Substitutions in a minibinder against a Sel1 repeat family protein

The starting design is a 91-residue minibinder that lays helices and a long loop against a mostly helical surface of its target, a Sel1 repeat family protein from Nitrospina sp. All structures and binding outcomes here are computed predictions, not laboratory measurements.

Target sequence: MLASAPVYADDFQDGQNAYRRGEYRVAFEKFKSLAQEGNPQAQWLLSGLYARGMGVARDYVEALMWSAIAGANGVEIAIIGRDMLQKQMAPNQVNDAYKQAREWMKEFNKN

Starting design: MSEEERLRIFLRGLVALARSDVPIPYYPPFRAPYPPNFNRVVREVLREPEPSREEPREYIRELAELLRENPEFRELYFDIFGYDYLEVLEE

Predicted starting complex, target first:
């Protein structure tokens, strides 16, 4: 048993269960926490919650940022989602999202 | 036709949609994990050479036919986009 590891699996499933029950604020909090810890699947799902405004105010800049981060972390479908999001955004919004993604990944990789 | 070939048709269609003028809302997946070969095939499709001028329309038509004939891909499409493909691809 790995005492330091089991929390991630339980929290991710809890987020998915909350999402399926329509408890979107709970799902958002779970996936935001996991995304900040570097979980690529949570980064992808967090992108979707921001894009649709589920449990959080809709925010395409945050959505694009997290899809770009997830894609960089190996979630290949997030690359397609990133491209679809950009079609709906102004150029300055796209630039802001990529700047934030680069800054977040730089800060995350310091540790 | 093999399941991997159907997955390639699906993903080529998605890439073509992503690069087209068709307005497709972005939605999160509702389930995970994806099929075991999913990430690999996505990567392979994304690395394919840019299609000719006429090929993107053909890929989107093939996607529509695939979704009409294959309920499991209709469910996957719904998981990705959050609505029925008929609202977009039958145009």
């Amino acid at each position: 048993m790995l005492a330091s590891a089991p929390v991630y699996a339980d929290d991710f499933q809890d987020g998915q269960n909350a999402y399926r029950r329509g408890e979107y604020r709970v799902a958002f909090e779970k996936f935001k926490s996991l995304a900040q810890e570097g979980n690529p699947q949570a980064q992808w799902l967090l992108s979707g919650l921001y894009a649709r405004g589920m449990g959080v105010a809709r925010d395409y800049v945050e959505a694009l940022m997290w899809s770009a981060i997830a894609g960089a972390n190996g979630v290949e479908i997030a690359i397609i989602g990133r491209d679809m999001l950009q079609k709906q955004m102004a150029p300055n919004q796209v630039n802001d999202a990529y700047k934030q993604a680069r800054e977040w990944m730089k800060e995350f990789n310091k540790n | 036709m093999s399941e991997e070939e159907r997955l390639r048709i699906f993903l080529r269609g998605l890439v073509a949609l992503a690069r087209s003028d068709v307005p497709i809302p972005y939605y999160p997946p509702f389930r995970a994990p994806y099929p075991p070969n999913f990430n690999r095939v996505v990567r392979e499709v994304l690395r394919e050479p840019e299609p000719s001028r006429e090929e993107p329309r053909e890929y989107i038509r093939e996607l529509a036919e695939l979704l009409r004939e294959n309920p499991e891909f209709r469910e996957l499409y719904f998981d990705i986009f959050g609505y029925d493909y008929l609202e977009v691809l039958e145009e």

In the binder's first helix, L14 and V15 rest on target I80, and A18 on target M84. Binder L17, S20 and V22 make backbone hydrogen bonds with target K87, and the loop from Y26 to F30 spreads over a patch including target Y19, W44 and R52. The second helix covers target E76, I77 and I79, with binder R43 forming a salt bridge to the glutamate.

Each mutant is compared with the parent sequence, the best design so far. Residues belong to the binder unless marked as the target's.

Q: Could you give me your verdict on A18Y with S20T: a help, a hindrance, or neither?

A: A predicted hindrance, so the parent sequence stays. A18 lies against target M84 and S20 bonds to target K87, but the mutant cannot be placed reliably. Tyrosine may be too large for the alanine's space, though S20T could also contribute.

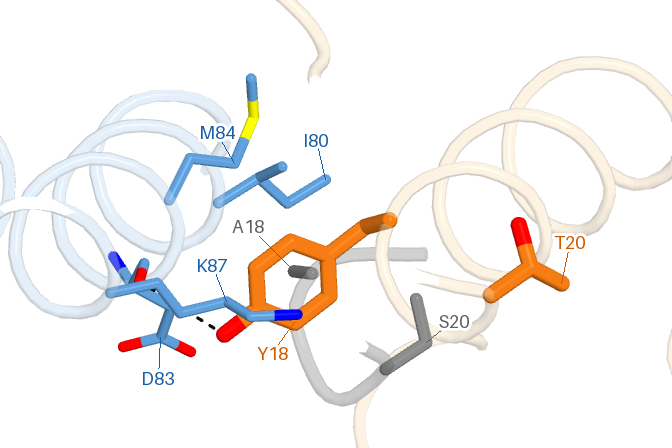
A18Y and S20T near target I80, D83, M84 and K87, with old side chains gray, new ones orange and target residues blue. The close-ups each come from a single predicted structure, whose polar contacts are dashed; the text goes by what most predictions agree on, which may be fewer bonds.

Q: I was wondering, do I24V and F30H make this a weaker binder?

A: Not weaker; predicted stronger, in fact, and both enter the parent sequence. Position 24 trades a backbone hydrogen bond with target Q88 for packing against target M84. Where F30 leaned on target Y19, H30 hydrogen-bonds to target R52, which a phenylalanine ring has no polar atom to do. Binder I80 also gains contact with target I77. Either substitution could account for the improvement.

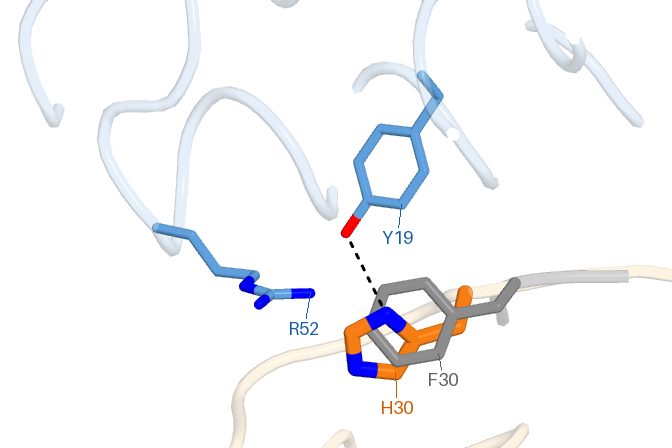
F30H beside target Y19 and R52.

Q: Real talk, is Y26D with L46G bad news for binding?

A: Yes, predicted binding suffers greatly, and neither is kept. Y26 covers target G81, M84 and L85, and L46 meets target I79, whereas the mutant finds no dependable position. A charge facing a nonpolar patch and the removal of a leucine side chain probably both cost hydrophobic contact.

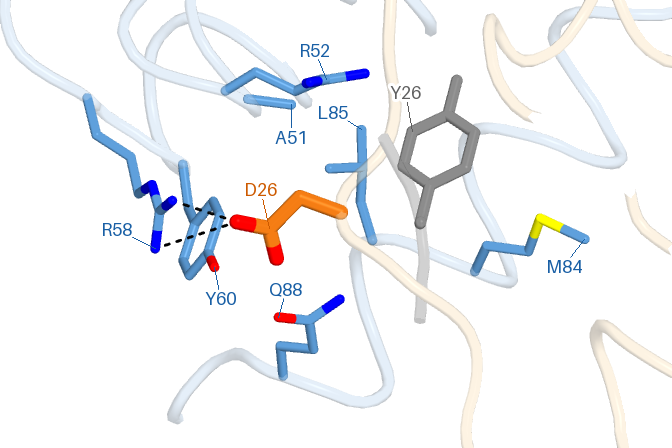
Y26D with surrounding target residues, including R52, M84 and L85.

Q: What is your verdict on L17V with L46A: help, hindrance, or neither?

A: A large hindrance in the prediction, so both are dropped. The parent's L17 backbone bond to target K87 and L46 contact with target I79 give way to an uncertain binding arrangement. Alanine may be too short to reach that isoleucine, although valine, a poorer helix former than leucine, may share the blame.

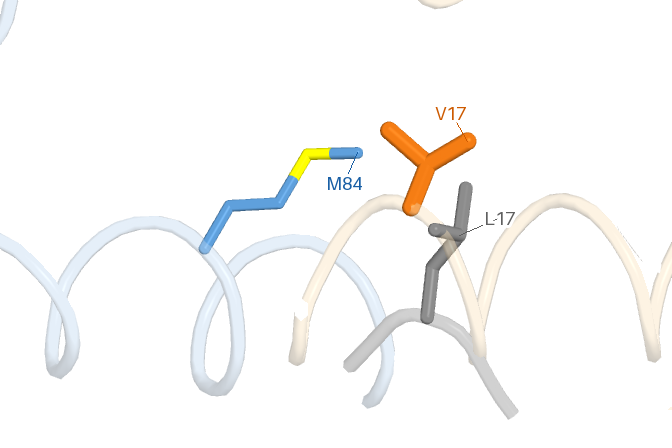
L17V next to target M84.

Q: Might you tell me whether P28G and A32P weaken binding?

A: No, it is predicted to be far stronger, and both join the parent sequence. P28 rested on target W44, while G28 makes a backbone hydrogen bond to target R52, as P29 now does too. A32 only grazed target Q16 and Q41, but P32 settles against target F12, Q16 and L45. V42 also picks up target I77. Plausibly, glycine lets the backbone turn toward the arginine while proline covers surface that alanine left open.

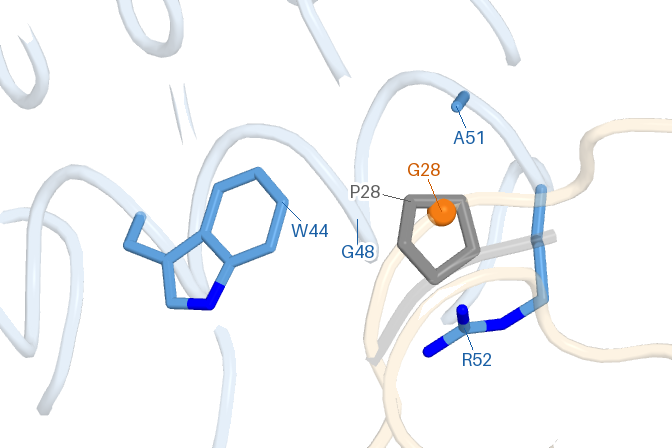
P28G among target W44, G48, A51 and R52.

Q: Honestly, are V22T and G28E bad news?

A: Yes, computed binding falls sharply, and the parent sequence stands. T22 turns a faint contact with target K87 into a backbone hydrogen bond. E28 replaces glycine's backbone bond to target R52 with a salt bridge and also hydrogen-bonds to target Y19. These look attractive, but Y26 leaves target G81, M84 and L85 as Y27 moves onto target W44 and G81. The rearrangement may cost more than the new bonds repay.

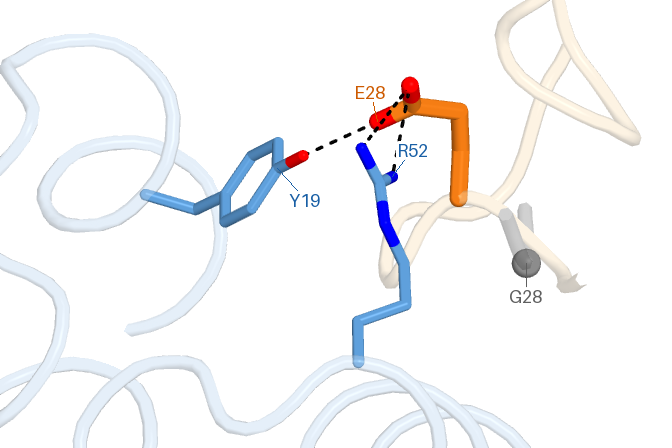
G28E near target Y19 and R52, with the old binder laid onto the new pose.

Q: Would you call L11I with Y27F a help, a hindrance, or neither?

A: Neither, really: predicted binding is about the same, and the pair is not adopted. Position 11 goes from brushing target I77 to brushing target I80, and V42 loses target I77. F27 keeps the tyrosine's packing and backbone bond with target R52, suggesting that the hydroxyl is dispensable.

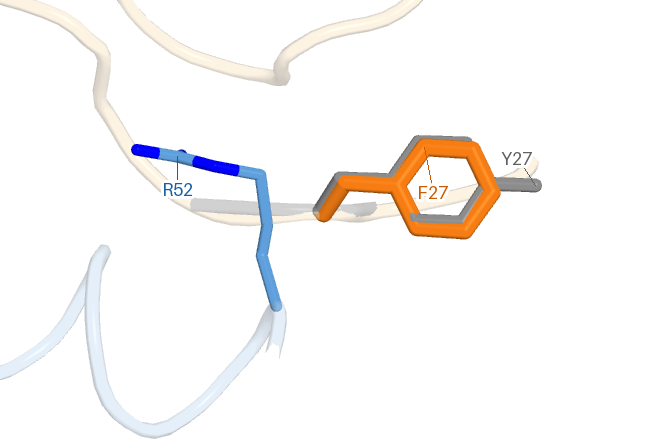
Y27F beside target R52.

Q: I wonder, do S20Y and G28Y make a weaker binder?

A: Yes, a much weaker one by prediction, so neither carries forward. S20 and G28 make backbone bonds to target K87 and R52 respectively, and with tyrosines there no trustworthy complex emerges. Bulky rings may keep the loop from approaching closely enough.

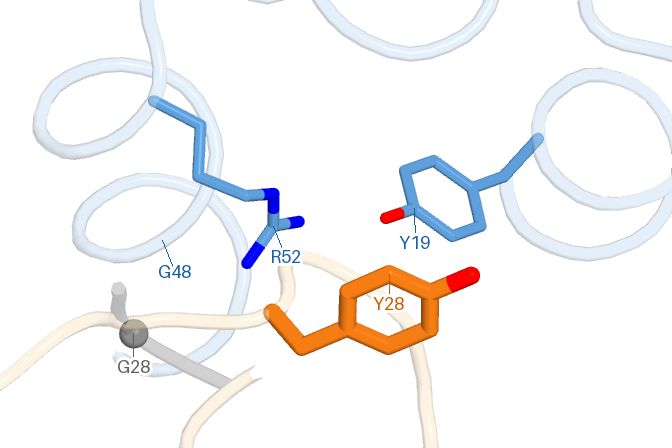
G28Y near target Y19, G48 and R52, with the mutant laid onto the earlier design's pose.

Q: Plainly put, is Y34S with F81D bad news?

A: Yes, modelled binding suffers badly, and both are discarded. Position 34 has no consistent target contact before or after. F81, however, sits against target I80 and M84, a greasy surface that aspartate fails to hold. The binder shifts, parting L14 from target I80 and Y26 from target M84, and breaking Y27's backbone bond to target R52. F81D seems the likelier cause, but it is not tested alone.

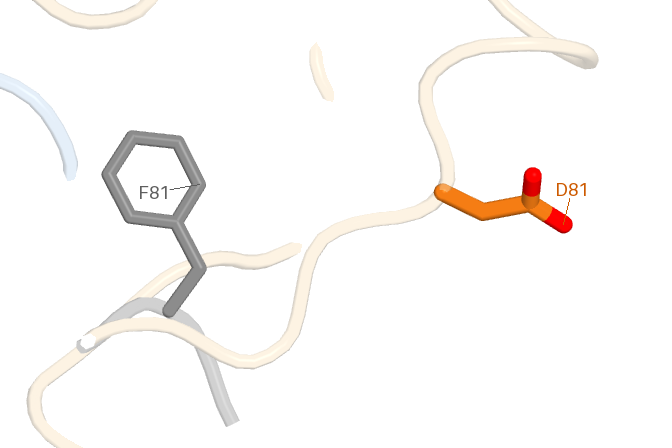
F81D, with the old binder laid onto the new pose and no target residue near enough to draw.

Q: Your verdict, please, on V24K with P29M: help, hindrance, or neither?

A: A major predicted hindrance, leaving the parent sequence unchanged. P29 nestles against target W44, L45 and G48 and bonds through its backbone to target R52; M29 instead reaches target Y19, L45 and L49. K24 meets target M84 more fully than valine, and D21 gains a salt bridge to target K87. Yet L17 and S20 lose their backbone bonds to that lysine, and G28 its bond to target R52. Proline's rigidity may be needed to shape the loop.

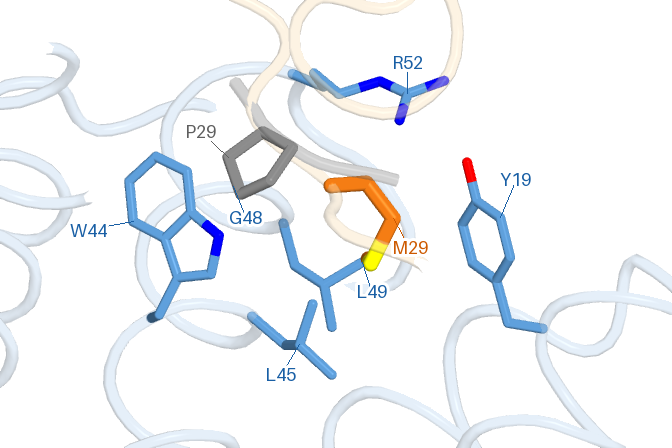
P29M among target Y19, W44, L45, G48, L49 and R52.

Q: Could you tell me if Y26L and N39W weaken this binder?

A: Yes, it is expected to be far weaker, and neither is retained. L26 holds target L85 but lets go of target G81 and M84. N39 hydrogen-bonds to the backbone of target G74 and E76, whereas W39 lies on target V75 and I77. Despite gains at L17 and V24, the loop loses contacts at P29, H30 and P32. Both the tyrosine's broad ring and the asparagine's compact amide may be hard to replace.

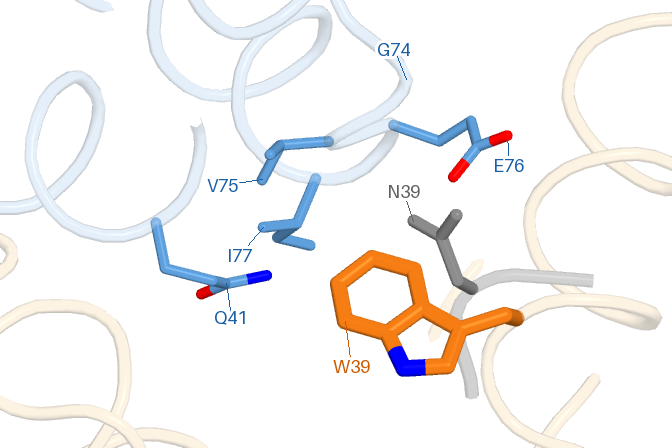
N39W near target Q41, G74, V75, E76 and I77.

Q: Real talk, is L17I with P32V bad news?

A: No, good news: predicted binding rises, and both pass into the parent sequence. I17 keeps the backbone bond to target K87 and adds packing against target M84. V32 retains proline's contacts with target F12 and L45, though not with target Q16. Branched hydrophobic side chains appear to suit these nonpolar partners, but the credit cannot be divided.

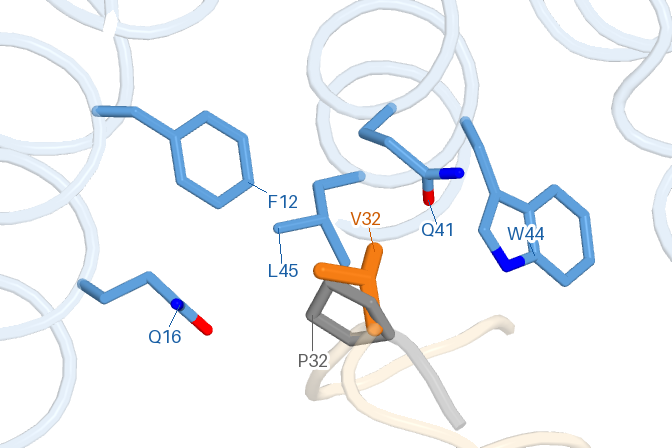
P32V among target F12, Q16, Q41, W44 and L45.

Q: How would you judge V24A with P29I: help, hindrance, or neither?

A: A severe hindrance, as computed, so both are set aside. Position 24 only skims the target either way. I29 keeps target W44 and L45 but loses target G48 and the backbone bond to target R52, and G28 loses its bond too. Y26 trades target M84 for target A51. As with methionine, hydrophobicity alone seems not to replace proline's constraint on the backbone.

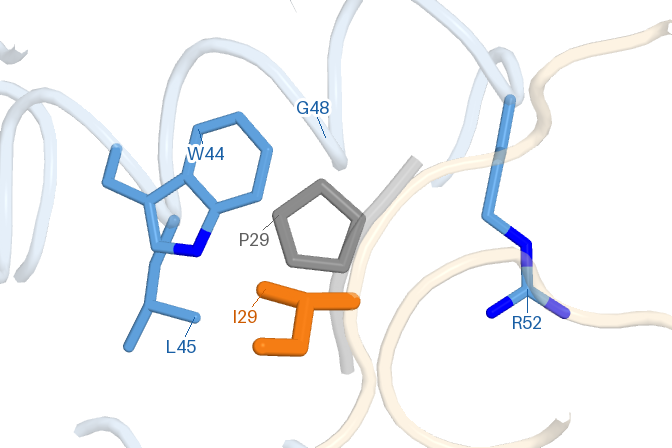
P29I beside target W44, L45, G48 and R52.

Q: I was wondering whether N39W with P56R gives a weaker binder?

A: Yes, far weaker in the prediction, and the parent sequence remains. The mutant has no convincing placement. Because P56 makes no steady target contact, suspicion falls on losing N39's bonds to the target backbone, though P56R might disturb the binder's own fold.

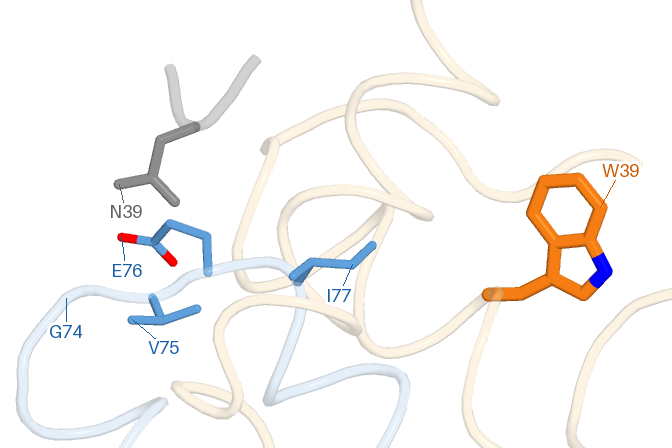
N39W near target G74, V75, E76 and I77, with the mutant laid onto the earlier design's pose.

Q: Frankly, are Y26L and Y34W bad news?

A: Yes, predicted binding drops steeply, and neither is kept. Position 26 abandons target G81, M84 and L85 for target Y60. In this parent sequence Y34 touches and hydrogen-bonds to target W44, while W34 moves to target V75 and I77. Target R52 loses its bonds with Y27 and P29 and its packing with H30. The tyrosines may help keep the whole loop aligned.

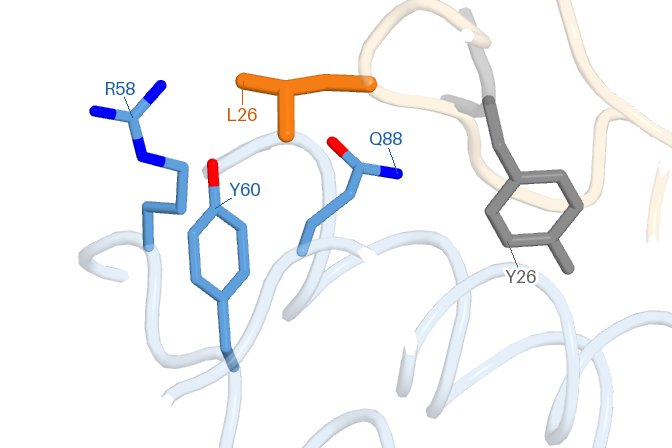
Y26L near target R58, Y60 and Q88, with the old binder laid onto the new pose.

Q: May I have your verdict on G28S with F38L: help, hindrance, or neither?

A: A large modelled hindrance, so the pair is dropped. S28 still hydrogen-bonds to target R52, but the backbone bonds from positions 27 to 29 disappear. L38 fails to maintain F38's contact with target I77, and Y26 loses target L85, although binder I80 gains target W44. Even a small side chain at 28 may unsettle the loop, and losing the ring at 38 may add to the cost.

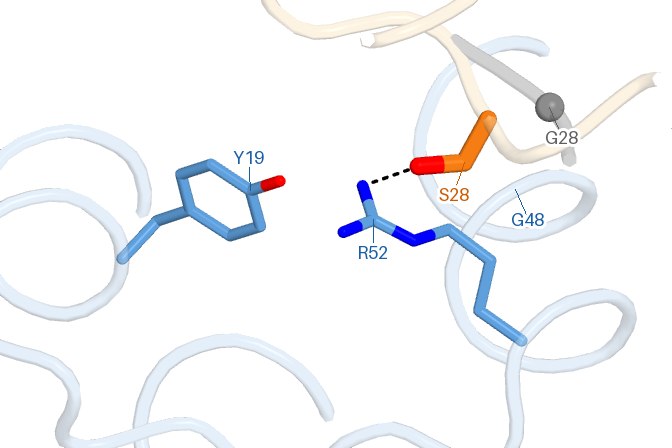
G28S beside target Y19, G48 and R52.

Q: Would you tell me if Y27D and L46M weaken binding?

A: Not weaker, just about equivalent by prediction, and the parent sequence stays. D27 preserves the packing and backbone bond with target R52, implying that side-chain identity matters little here. M46 still reaches target I79, though it and L14 lose target I80. Methionine's length may explain why it is tolerated where the glycine and alanine mutants fared poorly.

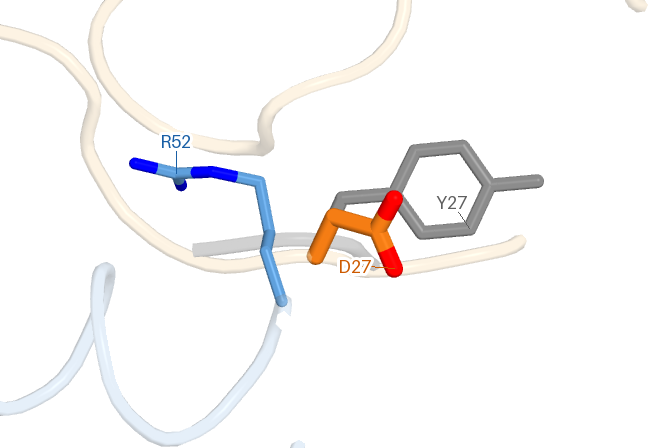
Y27D next to target R52.

Q: Real talk, is R19Y with F38G bad news?

A: Yes, computed binding suffers heavily, and both are rejected. R19 only brushes target D83, while F38 rests on target I77, and the mutant's placement is unreliable. Glycine removes the ring and may loosen the second helix, though an effect of R19Y cannot be excluded.

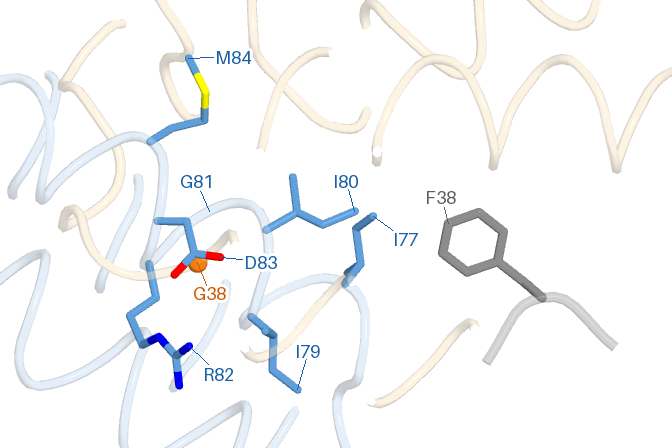
F38G near target residues including I77, I80 and M84, with the mutant laid onto the earlier design's pose.

The best design overall carries L17I, I24V, P28G, F30H and A32V, the last by way of proline. It is predicted to bind far better than the starting design, with a confidently modelled interface.

Final design: MSEEERLRIFLRGLVAIARSDVPVPYYGPHRVPYPPNFNRVVREVLREPEPSREEPREYIRELAELLRENPEFRELYFDIFGYDYLEVLEE

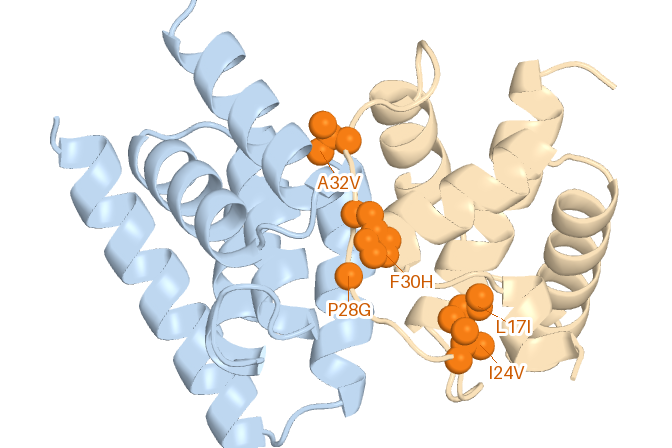
The final complex, with the target pale blue, the binder pale orange and side chains that differ from the start as orange spheres.

For this target, the predictions favor hydrophobic cover along target I77, I79, I80, M84 and L85. The binder supplies it through aromatic rings at 26, 38 and 81, aliphatic side chains at 14, 15, 17, 42 and 80, a small alanine at 18 and a long nonpolar residue at 46. Valine or proline at 32 suits the separate patch at target F12 and L45.

They also favor backbone hydrogen bonds to target K87 from positions 17 and 20, and to target R52 from 27 to 29, with glycine at 28 and proline at 29; the side chain at 27 can vary. H30 bonds to target Y19, Y34 to target W44, and N39 and R43 hold the region around target E76.

Because the substitutions come in pairs, single-position preferences remain inferences. The predictions disfavor bulk at 18, 20 or 39, replacing G28 or P29, shrinking 26, 38 or 46, and aspartate at 26 or 81. Above all, they disfavor new contacts that come at the expense of the loop's existing fit.